Scientist: Which surface of the target does this nanobody cover? The target sequence comes from isoform 2 of La-related protein 1: MGSSHHHHHHSQELLKDYIKRQIEYYFSVDNLERDFFLRRKMDADGFLPITLIASFHRVQALTTDISLIFAALKDSKVVEIVDEKVRRREEPEKWPLPP

The starting binder, numbered sequentially along its chain, is: EVQLVESGGGLVQPGGSLRLSCAASGRPISNFDLGWFRQAPGQEREFVALITGDEDYTDYSDSAKGRFTISRDNAKNTVYLQMNSLKPEDTGVYFCAAEPEGDSGIAYWGQGTQVTVSS

The two are predicted to dock like this:
Amino acid sequence: MGSSHHHHHHSQELLKDYIKRQIEYYFSVDNLERDFFLRRKMDADGFLPITLIASFHRVQALTTDISLIFAALKDSKVVEIVDEKVRRREEPEKWPLPP
Amino acid sequence: EVQLVESGGGLVQPGGSLRLSCAASGRPISNFDLGWFRQAPGQEREFVALITGDEDYTDYSDSAKGRFTISRDNAKNTVYLQMNSLKPEDTGVYFCAAEPEGDSGIAYWGQGTQVTVSS
Repeated sequence: MGSSHHHHHHSQELLKDYIKRQIEYYFSVDNLERDFFLRRKMDADGFLPITLIASFHRVQALTTDISLIFAALKDSKVVEIVDEKVRRREEPEKWPLPP
Repeated sequence: EVQLVESGGGLVQPGGSLRLSCAASGRPISNFDLGWFRQAPGQEREFVALITGDEDYTDYSDSAKGRFTISRDNAKNTVYLQMNSLKPEDTGVYFCAAEPEGDSGIAYWGQGTQVTVSS
């Protein structure tokens, strides 16, 4: 139904989708192959702190609420959250730069 | 939009020195984290040195520490890598890279300059 879709506050779900897509972009193969600055900040297991990701200008433009970022990423098939850190699910240890 | 052009590479004997330059155009480098990376044939590109846009914090790979120095001259919009005590394993293409301070996913790269350390 076209009409029933308007009952579900699609703007909040749309914002979470934009947040998710933005953060998934950072961890995309296309970005990680070129973004050695991001990869240098990863720990050995491929994690970046969620607070670091939240500080990025393009994420700040969408939200300043860390809880919303958690909610947006909860169902991501590209990244996973562990202990307030985020990494790519597939081959996460491939991307960190050597010390 | 930023364009980066490296220069100063060449052939040098072991123990020698080179100074690489990376001239930036389009935007002031003071707004960027800046770095040098290198790649030998058949190997992954590896980190060499980083200088941040604020407070001039620097960091180096284990292989570069004590031998290489990253620096910048904001008035010339240029970042440098002074390489001393060069070894054959330093051979590769050296790339300058820039990323806006406080952001990610927008990395600008130069085309690279060849450094060859050989007897």

Colleague: It covers a patch of helices and loops, with aromatic Phe36, Phe37 and Phe56 among charged Arg34, Asp35, Arg40 and Arg58. The binder's framework and CDR2 meet Phe36, Phe37 and Arg40, while CDR3 reaches Asp35, Phe56 and Arg58. All structures and binding outcomes here are computational estimates, and none has been measured.

Scientist: Does the candidate G35D/I106L bind tighter, looser or the same?

Colleague: Looser, by prediction. The binder's Gly35 in CDR1 grazes target Phe37, and its Ile106 in CDR3 rests against target Arg58. The candidate has no reliable pose, so neither change can be singled out.

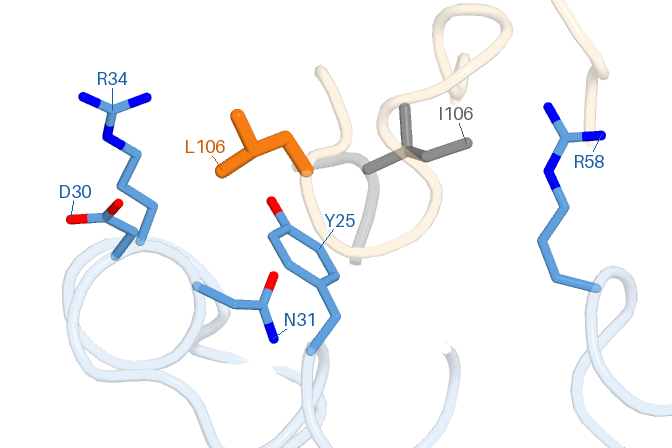
I106L near target Arg34 and Arg58, with the old side chain gray, the new one orange and target residues blue. These views use one predicted model apiece and draw its polar contacts as dashes; the text counts only contacts that most of the models share.

Scientist: What happens to affinity with G35T/G105R?

Colleague: Predicted affinity falls. The backbone of binder Gly105 hydrogen-bonds to target Tyr25 and Asp35. Arginine might be repelled by nearby target Arg58, or threonine might crowd position 35, but the pose is too uncertain to tell.

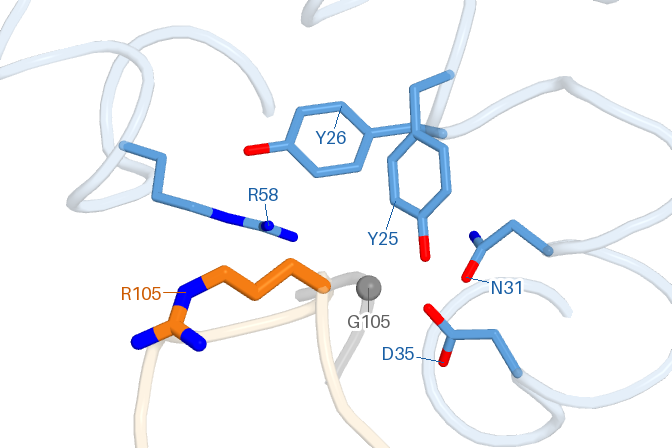
G105R laid onto the earlier design's pose, near target Tyr25, Asp35 and Arg58.

Scientist: Does E99Q/A107P gain or lose affinity?

Colleague: It gains predicted affinity and becomes the running best. In CDR3, Glu99 puts a negative charge beside target Asp35, whereas neutral Gln99 hydrogen-bonds to it and still touches target Phe37. Pro107 sits against both target residues, which alanine only skims. Binder Asp62 and Ile106 also pick up target Pro99 and Arg34, respectively. Less repulsion and closer packing may both contribute.

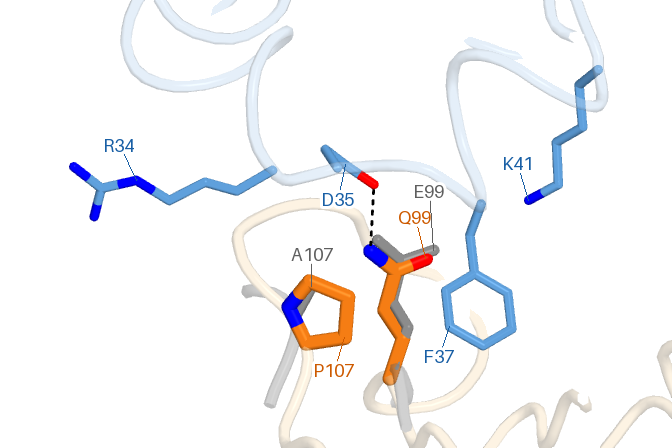
E99Q/A107P beside target Asp35 and Phe37.

Scientist: How would G35W/L50Q fare against that running best?

Colleague: Likely far worse, and no dependable pose emerges. Tryptophan adds great bulk where binder Gly35 skims target Phe37, while glutamine makes CDR2's Leu50, at the edge of target Arg40, polar. Either could disturb the fit.

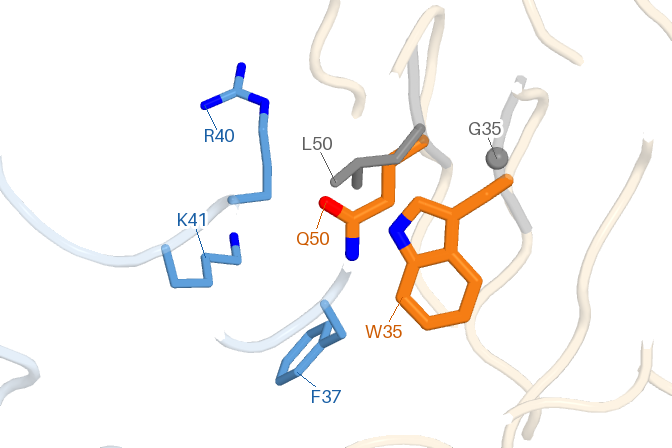
G35W/L50Q near target Phe37 and Arg40.

Scientist: What is the verdict on A97G/G102E?

Colleague: Looser in the prediction. In CDR3, Ala97 touches target Phe37, and Gly102 forms a backbone-to-backbone hydrogen bond with target His57. Losing alanine's methyl or glycine's flexibility could hurt, though the candidate's placement is unresolved.

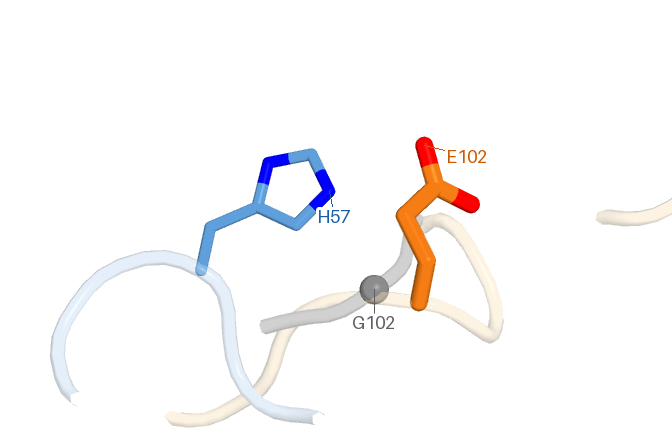
G102E beside target His57.

Scientist: How does affinity respond to G35Y/S104R?

Colleague: It is predicted to fall sharply. Binder Ser104 nestles against target Tyr26 and Phe56, hydrogen-bonding to Asp35 and, through backbone, to Arg58. Arginine may be too long there, and tyrosine too large at binder position 35. There is no trustworthy pose to check.

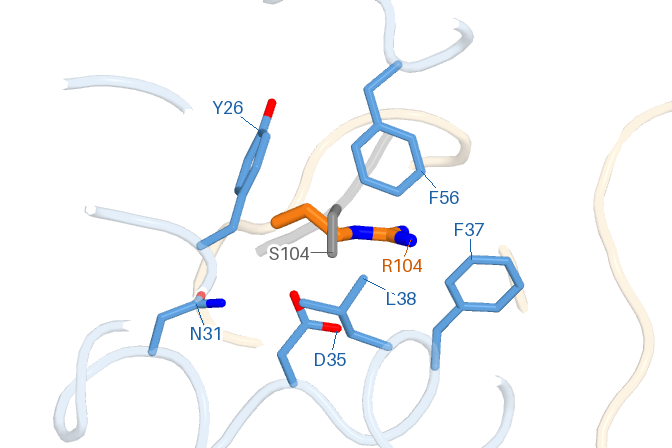
S104R among target Tyr26, Asp35 and Phe56.

Scientist: Is G35S/D103N a gain or a loss?

Colleague: A large predicted loss, without a settled pose. Asparagine removes the charge behind binder Asp103's salt bridge to target Arg58. That is a plausible cause, but every candidate replacing binder Gly35 has also fared worse.

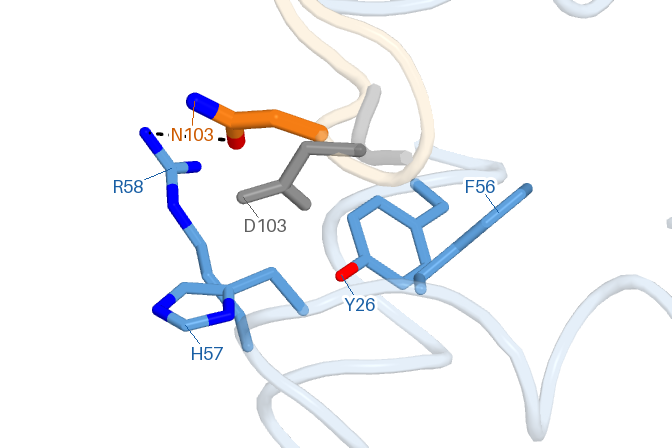
D103N near target Phe56 and Arg58.

Scientist: Suppose the binder carries G105E/I106A. How does it compare?

Colleague: Likely better, so both changes join the running best. Glu105 keeps the backbone hydrogen bond to target Asp35 and adds a salt bridge to Arg58, while the smaller Ala106 still touches target Arg34. Binder Ser104 trades its backbone bond with target Arg58 for a hydrogen bond to Asn31, and binder Asp103 gains contact with target Phe56 and Arg58's backbone. The added charge seems well placed, though its effect isn't isolated.

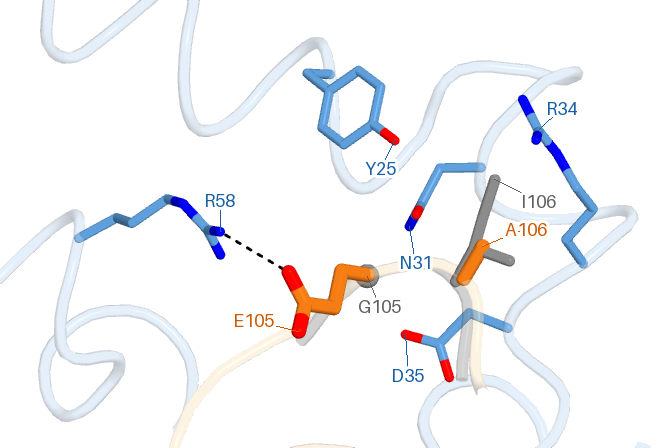
G105E/I106A near target Arg34, Asp35 and Arg58.

Scientist: Tighter or looser with D103E/S104F?

Colleague: Much looser, as modelled. Binder Asp103 engages target Tyr26, Phe56 and Arg58. Binder Ser104 fits among target Tyr26, Leu38 and Phe56, hydrogen-bonding to Asn31 and Asp35. Glutamate keeps the charge, but phenylalanine lacks the hydroxyl and may overfill the space. Without a credible pose, that remains an inference.

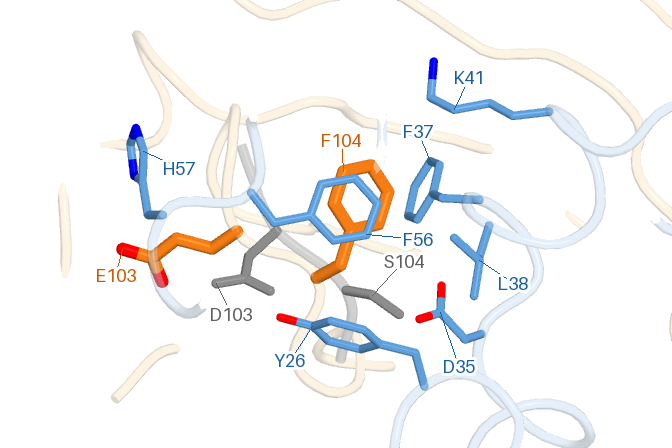
D103E/S104F near target Tyr26, Leu38 and Phe56.

Scientist: What does A97I/D103L do to affinity?

Colleague: Computed affinity drops steeply, leaving no clear pose. Leucine cannot replace binder Asp103's salt bridge to target Arg58 or its side-chain hydrogen bonding. Isoleucine may also crowd target Phe37, which binder Ala97 already reaches.

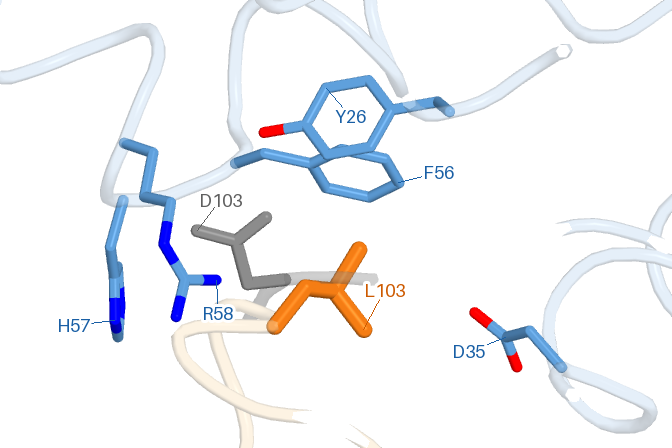
D103L laid onto the earlier design's pose, near target Tyr26, Phe56 and Arg58.

Scientist: Does Q99R/P107L lose or gain?

Colleague: It loses heavily in predicted affinity. Binder Gln99 and Pro107 both meet target Asp35 and Phe37. Arginine could in principle pair with the aspartate, but no convincing pose appears. Extra bulk or the loss of proline's rigidity may be responsible.

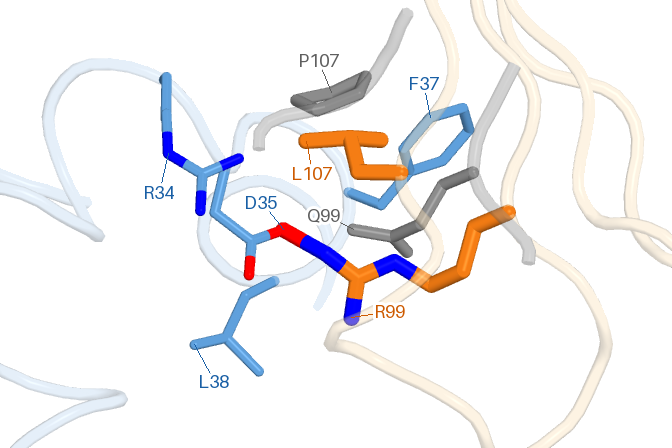
Q99R/P107L beside target Asp35 and Phe37.

Scientist: How would the binder do with D56G/S104T?

Colleague: Likely worse. Position 56 in CDR2 makes no lasting target contact either way. Thr104 still touches target Tyr26 and Phe56, but loses Leu38 and the hydrogen bonds to Asn31 and Asp35. Binder Asp103 also loses target Tyr26, Phe56 and its bond to Arg58's backbone. Even an extra methyl seems to unsettle this stretch.

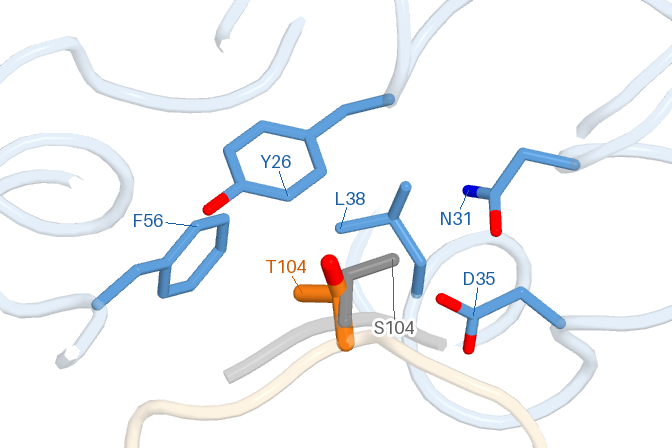
S104T among target Tyr26, Asn31, Asp35 and Phe56.

Scientist: What is your verdict on L50F/A106I?

Colleague: Far looser, by prediction, with no firm pose. Binder Leu50 brushes target Phe37 and Arg40, and binder Ala106 touches target Arg34. Earlier designs accommodate Ile106, so perhaps phenylalanine is too bulky, or isoleucine fits poorly beside the binder's Glu105.

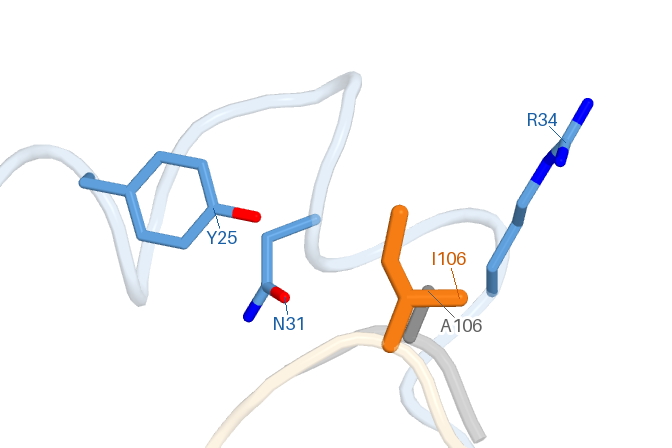
A106I near target Asn31 and Arg34.

Scientist: Where does affinity go with G102S/S104P?

Colleague: Far down, in the prediction. Ser102 keeps the backbone bond to target His57 and adds packing against it. Pro104 still touches target Tyr26 and Phe56, but loses Leu38 and the hydrogen bonds to Asn31 and Asp35. Binder Phe37, Tyr60 and Asp103 also lose their links to target Phe37, Arg40 and Tyr26, respectively. Replacing Ser104 seems the likelier cause.

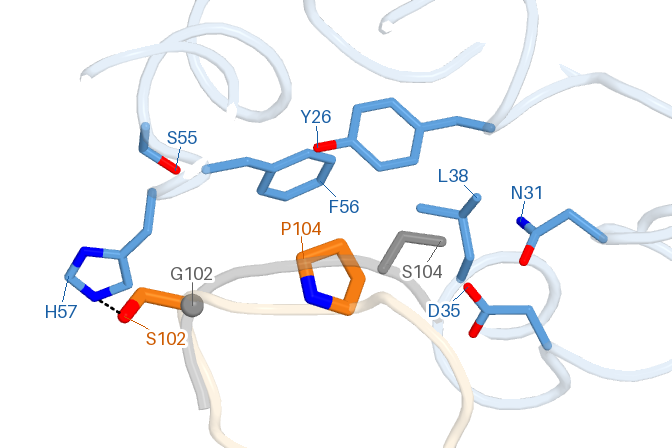
G102S/S104P near target Asn31, Asp35, Phe56 and His57.

Scientist: Does Y57K/D103E gain or lose affinity?

Colleague: It gains greatly in the prediction and becomes the running best. Neither tyrosine nor lysine at CDR2 position 57 holds a target contact. Glu103 keeps the salt bridge to target Arg58 but gives up aspartate's other contacts, so the contacts don't explain the gain. It does suggest that S104F was the trouble in D103E/S104F.

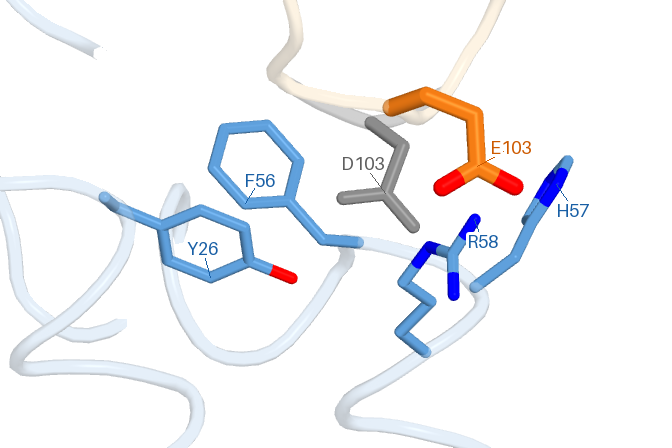
D103E near target Tyr26, Phe56 and Arg58.

Scientist: Were the binder to carry D33E/L34I, how would it fare?

Colleague: Likely far worse. In CDR1, Glu33 keeps aspartate's contact with target Phe37 and adds a salt bridge to Lys41, while position 34 only grazes that Phe37 either way. Binder Glu103 gains target His57, but binder Tyr60, Ser104 and Glu105 lose hydrogen bonds to target Arg40, Asn31 and Asp35, respectively. Those losses apparently outweigh the new bridge.

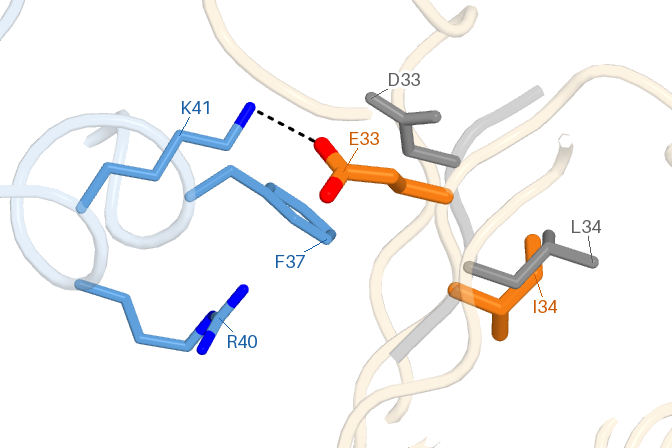
D33E/L34I near target Phe37 and Lys41.

Scientist: Is D33N/D59F tighter, looser or the same?

Colleague: Much looser, as computed. Asn33 only skims target Phe37 and Arg40, and Phe59 in CDR2 forfeits aspartate's salt bridge to that Arg40. The binder shifts: its Phe47 leaves target Arg40 for Leu97 and Pro98, and its Leu50 moves against Arg40. Its Arg45 and Tyr60 let go of target Phe36 and Arg40, respectively. The lost bridge may have anchored this side.

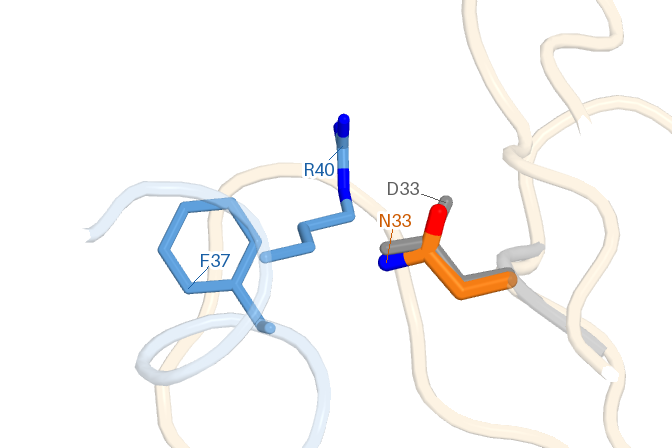
D33N near target Phe37 and Arg40, with the old binder laid onto the new pose.

Scientist: Which design is best overall?

Colleague: The one carrying Y57K/E99Q/D103E/G105E/I106A/A107P, which has a confidently modelled interface and is predicted to bind far better than the start: EVQLVESGGGLVQPGGSLRLSCAASGRPISNFDLGWFRQAPGQEREFVALITGDEDKTDYSDSAKGRFTISRDNAKNTVYLQMNSLKPEDTGVYFCAAQPEGESEAPYWGQGTQVTVSS

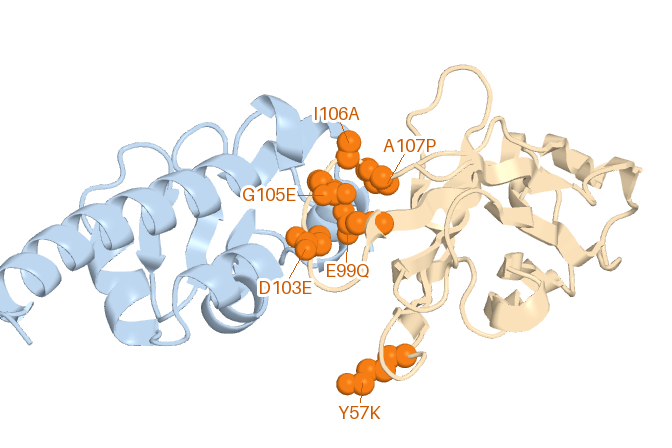
The whole final complex, with the target pale blue, the binder pale orange and side chains that differ from the start as orange spheres.

Scientist: So what does this target want from a binder?

Colleague: The predictions favor close packing around target Phe36 and Phe37. Binder Phe37, Arg45 and Trp109 cover the former, while binder Asp33, Phe37, Leu50, Ala97, Gln99 and Pro107 surround the latter. They favor acids at binder positions 59 and 103, facing target Arg40 and Arg58, and neutral hydrogen-bonding side chains, Gln99 and Ser104, facing target Asp35. Binder Glu105 with a small Ala106 also suits this surface, although Glu105's salt bridge is absent from the final model.

They disfavor an acid beside target Asp35, removing the charge at binder position 59 or 103, and replacing the binder's Gly35 or Ser104. Because the changes come in pairs, these are patterns rather than isolated effects. They also caution against gaining a new contact at the cost of established hydrogen bonds.